Nanobody design against a Bacillus DUF3139 protein

The target is the DUF3139 domain-containing protein from Bacillus sp. M6-12.

Target sequence: MVTPYAVSYYLNHGNPYHQYMVNKYIPPYIEEQGYTKEDIEMAGYIEPKYLINRDYLHGHYEVVFKDELDITYFYGVEKWNHKVKQFCERDTLRPDGVIDITKGNTKHLEKDCINSMDNRD

Starting nanobody, numbered sequentially along the chain: QVQLVESGGGSVQAGGSLRLSCAASGVISGIVATGWFRQAPGKQREFVAAISRSGVTKYYADSVKGRFTITRDNAKNTMYLQMDSLKPEDTAVYYCNALYRRSLRRIDNYWGQGTQVTVSS

Backbone model:
């Protein structure tokens, strides 16, 4: 049963199951990679409008590192095994108010990042 | 889906100040950045200011640097543009903009209805 409060929460915050799972699995992974709170400027749940990679939960985790303030990194949780992977896609907010999808290497890009559109058949 | 409502426009004399507000509602969990654009009669819409989701990265058009300040109150889902030392050249309709993550590779734009700012000499 969906109440007005549940609908309002979903609209403002996204899917509560995805948010729970993402917030459960991704922060420990980031610590395992050697990062601490002092390295991170901002991190949190984000839910894109559409799911593209069927192997991953729809919601993702964004991270902005203090030594790379204009780049946003994304992490996802695999649906069935709950393993965490970094997505290769990254955002850059441009000085003219436009977001570019960042290409090439950046400081915190993982070697084995996954493309959000890979493995969809 | 995302609704943006501007307020705070009006008429002031040159040298005066105004504060614009932009309240976001609806499905806002995927907003990654917000900003302000303006359009004077007979001119193209131009960038004014932008602020990232984290609030750490802010950009301003050269014509408003040092006079305008963009801020955001995440608890109210409201963005502000403080406009000081206003000039007649600042006269325009000001539009709130939100950049929404459609997918890890696609960004959608949402726009408010606009609010008129008139600066008389």
């Amino acid at each position: 049963m969906v109440t007005p409060y549940a609908v309002s929460y979903y609209l403002n915050h996204g899917n509560p199951y995805h948010q729970y799972m993402v917030n459960k699995y991704i922060p420990p992974y980031i610590e395992e990679q050697g990062y601490t709170k002092e390295d991170i400027e901002m991190a949190g749940y984000i839910e894109p409008k559409y799911l593209i990679n069927r192997d991953y939960l729809h919601g993702h985790y964004e991270v902005v590192f203090k030594d790379e303030l204009d780049i946003t990194y994304f992490y996802g949780v695999e649906k069935w095994n709950h393993k965490v992977k970094q997505f290769c896609e990254r955002d850059t907010l441009r000085p003219d108010g436009v977001i570019d999808i960042t290409k090439g290497n950046t400081k915190h890009l993982e070697k084995d990042c996954i493309n959000s559109m890979d493995n969809r058949d | 889906q995302v609704q943006l409502v501007e307020s705070g426009g009006g008429s002031v004399q040159a040298g005066g100040s105004l504060r614009l507000s932009c309240a976001a509602s609806g499905v806002i969990s995927g907003i990654v950045a917000t900003g302000w654009f303006r359009q004077a009669p007979g001119k193209q819409r131009e960038f004014v200011a932008a602020i990232s989701r984290s609030g750490v990265t802010k950009y301003y058009a050269d014509s408003v640097k040092g006079r305008f300040t963009i801020t955001r109150d995440n608890a109210k889902n409201t963005m502000y543009l403080q406009m000081d030392s206003l000039k007649p050249e600042d006269t325009a309709v000001y539009y709130c903009n939100a950049l929404y993550r459609r997918s890890l590779r696609r960004i959608d734009n949402y726009w408010g209805q606009g609010t008129q700012v008139t600066v008389s000499s």

All structures and binding outcomes here are computed predictions, and none has been measured.

The first design makes R102I and R105S in CDR3, and it is predicted to bind more strongly than the starting nanobody. I102 keeps the backbone hydrogen bonds to target K49 and Y50 and now rests against both residues. Removing a positive charge beside a target lysine may help. S105 gives up the arginine's salt bridge to target E89 and hydrogen bond to N115, leaving a contact with M117, so those polar links appear dispensable. Neither mutation can be credited alone, and both enter the working design.

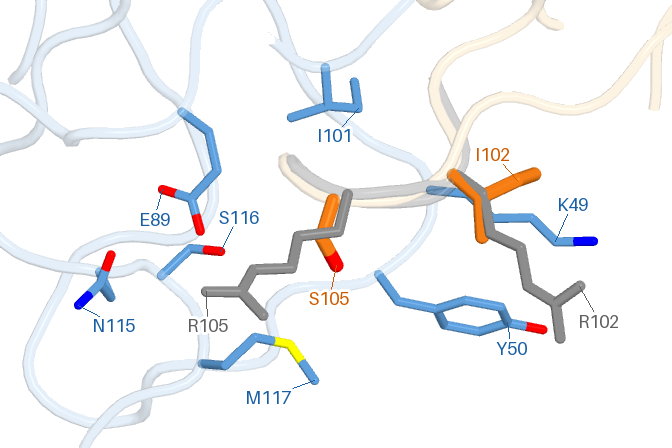
R102I and R105S near target K49, Y50, E89 and M117, with old side chains in gray, new ones in orange and target residues in blue. The close-ups each come from a single predicted structure, whose polar contacts are dashed; the discussion ignores those that don't recur across predictions.

With V56E and T57R in CDR2 and Y100E in CDR3, the modelled grip on the target is far looser than before. V56 lay against target E41 and L69, and T57 donated or accepted a hydrogen bond at the L69 backbone. The nanobody now docks differently. E56 pairs with target K107 but sits near the like charge of E68, R57 pairs with target D70, and E100 has no lasting partner. New salt bridges evidently do not make up for the original arrangement, and the mutations are dropped.

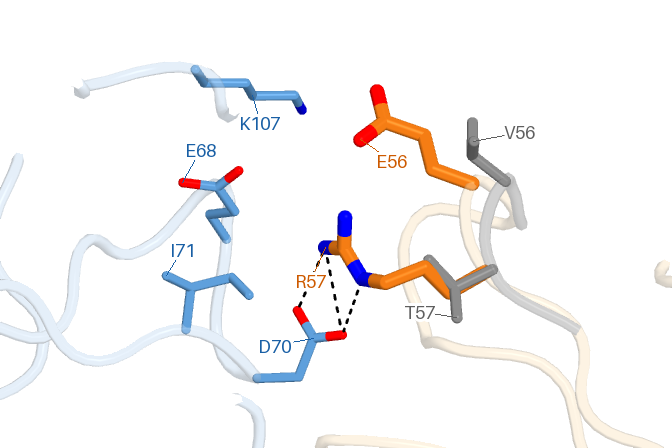
V56E and T57R near target E68, D70, I71 and K107, with the old binder laid onto the new pose.

For V56L alone, predicted binding is impaired. The leucine still meets target E41 but loses L69, and a contact gained between binder Y100 and target K49 does not compensate. Both side chains are hydrophobic, so the likely issue is shape, with the shorter, beta-branched valine fitting better between E41 and L69. V56 stays.

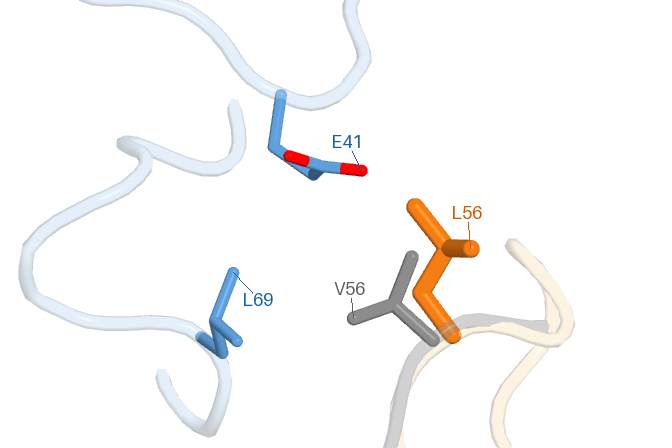
V56L beside target E41 and L69.

The next design combines S54V and Y59D in CDR2 with I107L in CDR3, and it is expected to bind far less strongly than the working design. Previously S54 touched target M42, I107 touched target I99, and Y59 covered target L93, R94 and P95 while hydrogen bonding to the L93 backbone. No reliable bound structure emerges, so there are no new contacts to compare. Replacing a broad ring with a short acid near target D70 and D96 is one plausible cause, but the other mutations may contribute. None is kept.

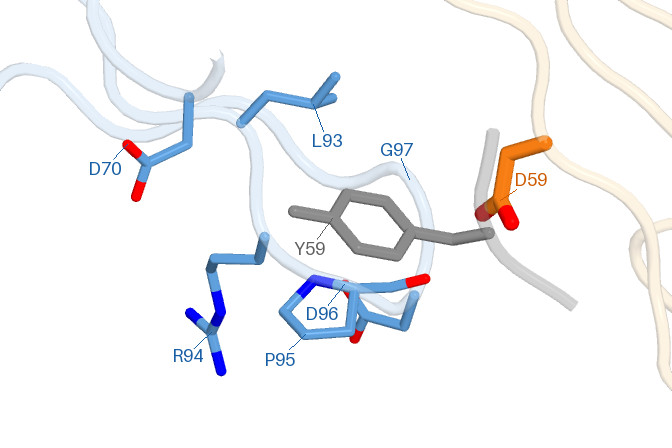
Y59D and the target's D70 and L93 to G97 stretch.

With Y59R and, in CDR3, S105Q, the computed grip is about as tight as before. R59 reproduces the tyrosine's contacts along target L93 to P95, including the hydrogen bond, and adds a salt bridge to D70. Its long side chain seems able to stand in for the ring. Q105 hydrogen bonds to target E89, while binder framework residue F47 loses target P95. The extra polar contacts bring no net benefit, and the working design is unchanged.

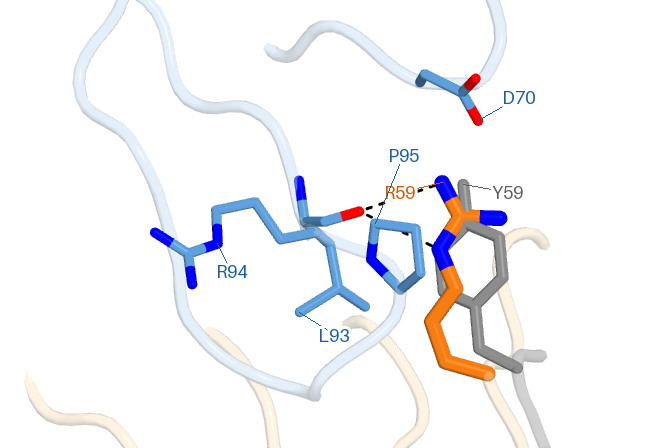
Y59R near target D70, L93, R94 and P95.

Combining T57D in CDR2 with L99A and I102D in CDR3 impairs predicted binding. D57 loses the hydrogen bond to the target L69 backbone and only grazes that area, where D70 carries the same charge. Binder A99 hardly reaches target I99, which the leucine contacted. D102 keeps its backbone bonds to target K49 and Y50 but no longer leans on K49. Binder Y59 also loses its hydrogen bond. The cost may be spread over these thinned contacts, and the set is discarded.

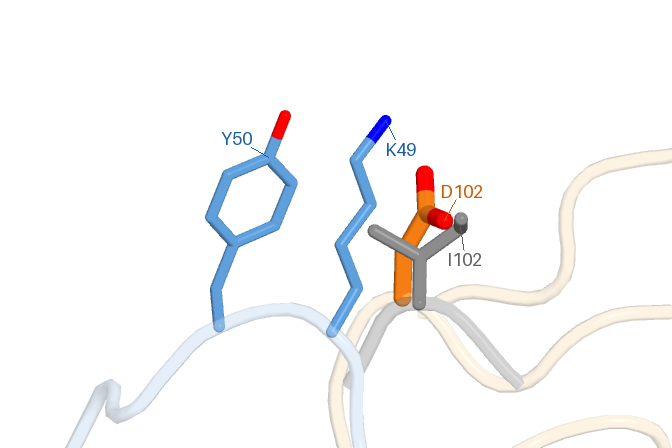
I102D beside target K49 and Y50.

A design with G30K in CDR1 and R53M and T57L in CDR2 is predicted to bind far less strongly than the working design. R53 formed a salt bridge with target E62 and lay against M42, whereas M53 holds no stable contact. L57 likewise lets go of target L69, and K30 only brushes target K49. The nanobody shifts, and binder S54 also loses target M42. Loss of the charge pair is a reasonable suspect for this loosening of CDR2, though it is not tested alone. The mutations are not carried forward.

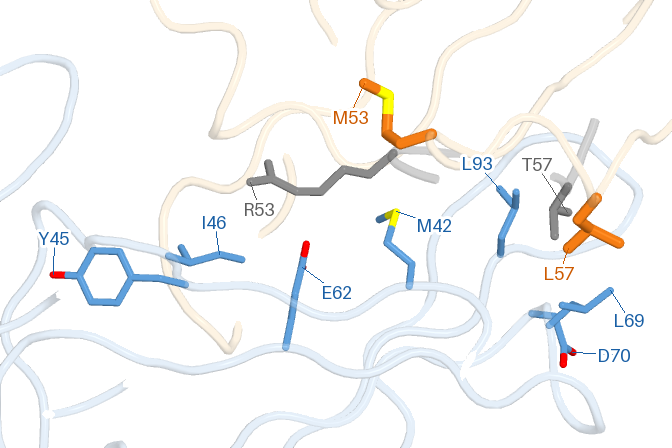
R53M and T57L near target M42, E62, L69 and D70.

With R53K, S54T and T57V, all in CDR2, the modelled grip is tighter than before. K53 preserves the salt bridge to target E62. T54, a methyl group larger than serine, reaches target E41 as well as M42. V57 keeps threonine's branched shape and trades the backbone hydrogen bond for a nonpolar contact with target L69. Elsewhere binder L99 gains target V98, while binder Y59 and R101 lose hydrogen bonds to the target backbone. Closer nonpolar fit with the charge retained may explain the gain, and all three mutations join the working design.

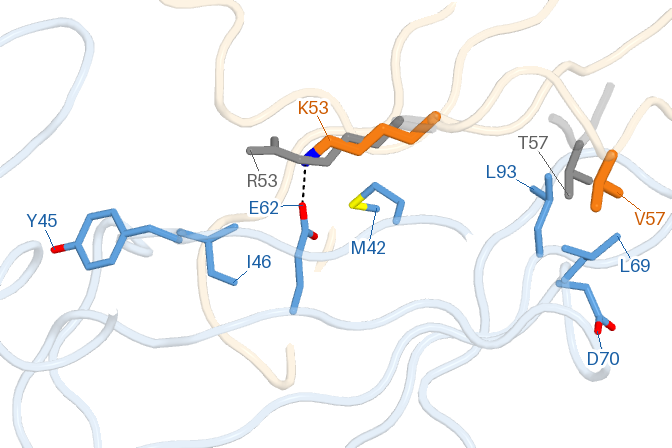
R53K and T57V near target M42, E62, L69 and D70.

For L99D in CDR3, predicted binding is essentially unchanged. The aspartate still touches target I99 but loses V98, while binder A33 picks up target I99 and binder R101 regains target P48. That an acid is tolerated beside these hydrophobic residues suggests the leucine is not a critical anchor. With nothing gained, L99 stays.

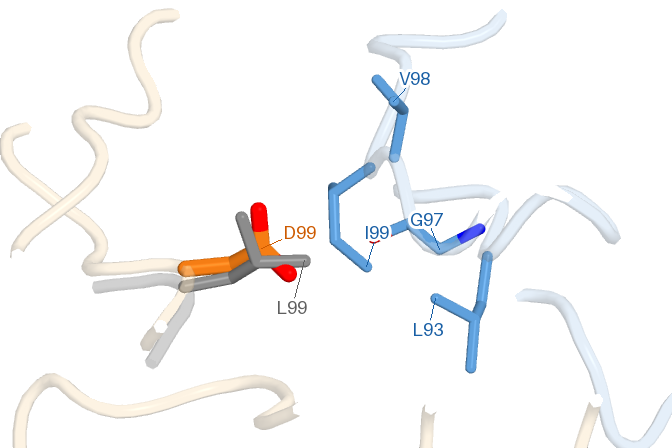
L99D near target L93, G97, V98 and I99.

The design carrying T34S in CDR1 with L99K and I102S in CDR3 is expected to bind less strongly than the working design. Position 34 has no persistent target contact before or after. Binder K99 keeps target I99 and loses V98, as the tolerated aspartate did. S102 retains the backbone bonds to target K49 and Y50 and the contact with Y50. The contacts do not explain the decline well, although serine offers Y50 less nonpolar surface than isoleucine does. The set is dropped.

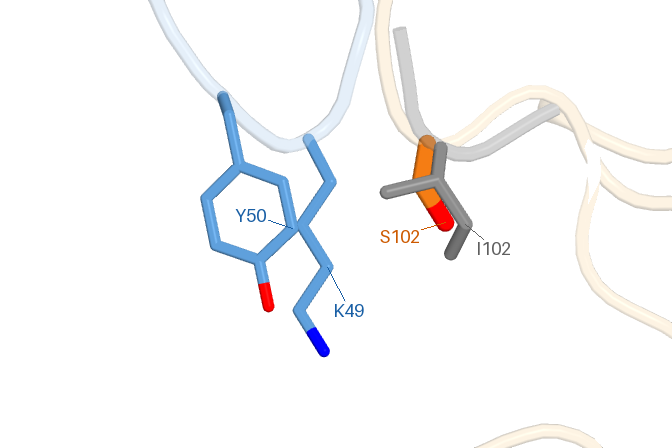
I102S beside target K49 and Y50.

With Y59F, S105H and I107L, the computed grip is far looser than before. Yet F59 covers the same target L93 to P95 stretch, H105 touches target M117, and L107 still meets target I99. Binder F47 loses target P95 and binder L99 loses target V98, but both losses also accompany the neutral L99D. The contacts therefore fail to account for so large a fall. I107L has now appeared in two sharply weaker predictions, which makes it suspect without proving it responsible. None of these mutations is retained.

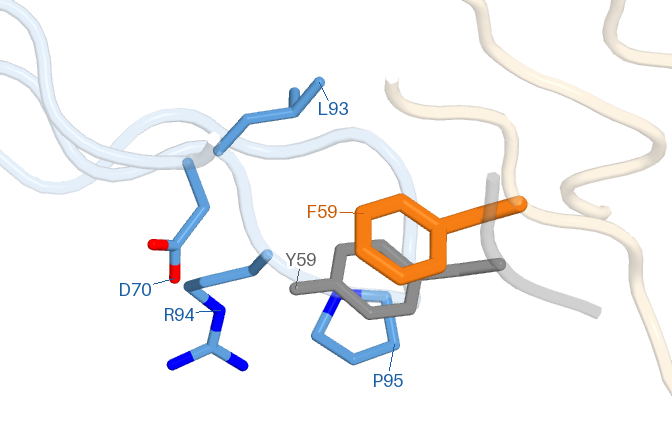
Y59F near target D70, L93, R94 and P95.

Making K53T and V56Y in CDR2 with L99F in CDR3 severely impairs predicted binding. T53 loses the salt bridge to target E62 and finds no replacement. Y56 hydrogen bonds to target E41 but loses L69, as leucine did at this position. Binder F99 spreads across target G97, V98 and I99, yet the broader contact does not rescue the design. The result fits a need for a positive charge at 53 and a compact residue at 56, and the working design stands.

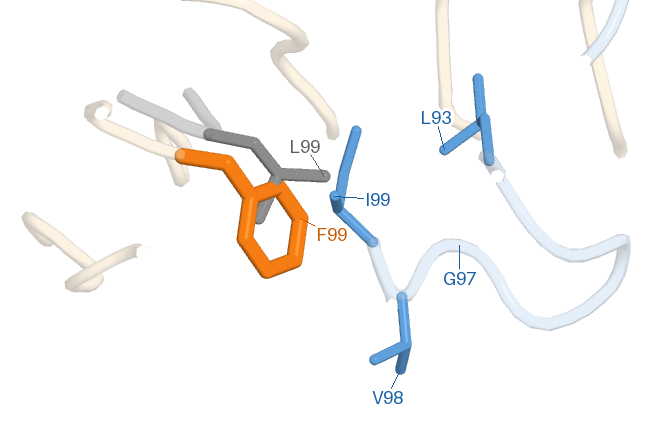
L99F near target L93, G97, V98 and I99.

A design with V32Y in CDR1 and I102L in CDR3 is predicted to bind less strongly than the working design. V32 touched only target I99, whereas Y32 also reaches D91 and hydrogen bonds to T72. L102 keeps the backbone bonds and adds contact with target K49. Against these gains, binder F47 and L99 lose target P95 and V98. The tyrosine may crowd target D91, the salt-bridge partner of binder R101, though the leucine could also be responsible. Both are left out.

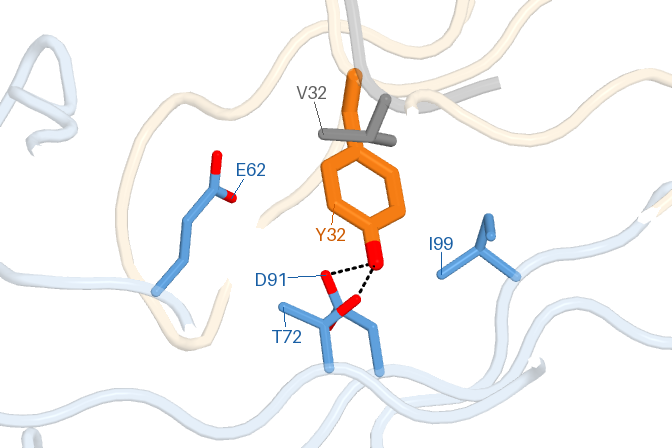
V32Y near target E62, T72, D91 and I99.

With V32A alone, the modelled grip is tighter than before. The alanine only skims target D91 and I99, giving up the valine's firmer contact with I99, while binder K53 lies more closely against target E62. A smaller side chain may let the neighbouring loops settle onto the target, which would also fit the weaker prediction with tyrosine here. V32A enters the working design.

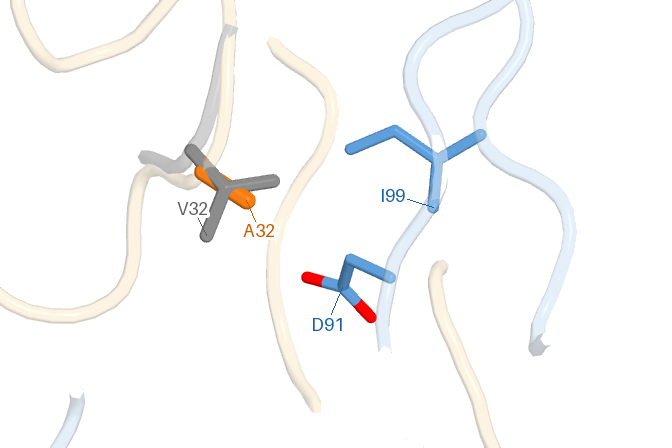
V32A beside target D91 and I99.

For Y59S in CDR2, predicted binding is impaired. The serine hydrogen bonds to the backbone of target P95 and still touches that residue, but it leaves L93 and R94 uncovered. Coverage of this stretch seems worth more than the new hydrogen bond, so Y59 stays.

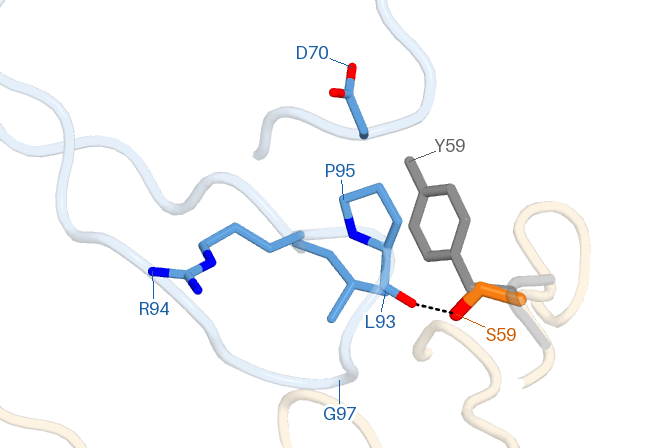
Y59S near target L93, R94 and P95.

The best design overall carries V32A, R53K, S54T, T57V, R102I and R105S. It is predicted to bind far more strongly than the starting nanobody, and its interface is modelled with confidence.

Final sequence: QVQLVESGGGSVQAGGSLRLSCAASGVISGIAATGWFRQAPGKQREFVAAISKTGVVKYYADSVKGRFTITRDNAKNTMYLQMDSLKPEDTAVYYCNALYRISLSRIDNYWGQGTQVTVSS

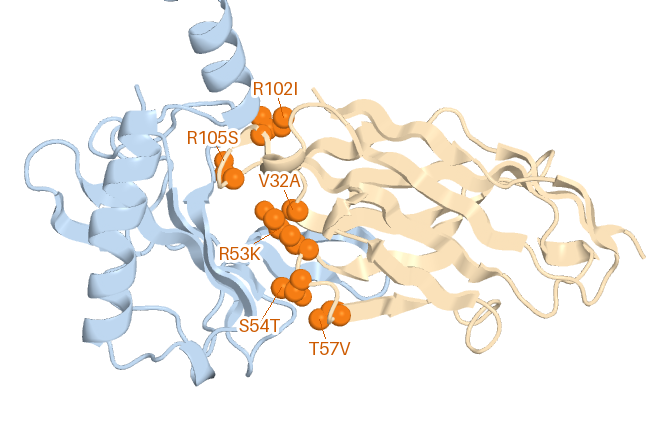
The final complex, with the target in pale blue, the binder in pale orange and side chains that differ from the start as orange spheres.

For this target, the predictions favor a CDR2 with a positive charge at 53 facing target E62, and compact, branched side chains at 54, 56 and 57 against target E41, M42, V64 and L69. Binder position 59 appears to need enough side chain to cover target L93 to P95, with tyrosine the best-supported choice, while position 32 does best with alanine among the residues tried. In CDR3, the favored design has I102 bonded through its backbone to target K49 and Y50, a small serine at 105, and I107 against target I99. Binder position 99 tolerates either leucine or aspartate. The interface also relies on contacts from positions never varied: binder R101 pairs with target D91, binder L104 sits among target H60, F74, F87 and S116, and binder F47 meets target P95 to G97.

The predictions argue against enlarging binder position 56 or shrinking 59. On the weaker evidence of combined mutations, they also disfavor removing the charge at 53, placing acids at 56 or 57, adding bulk at 32 and making I107L. Additional salt bridges and hydrogen bonds do not reliably improve predicted binding here, so a close fit is the better guide.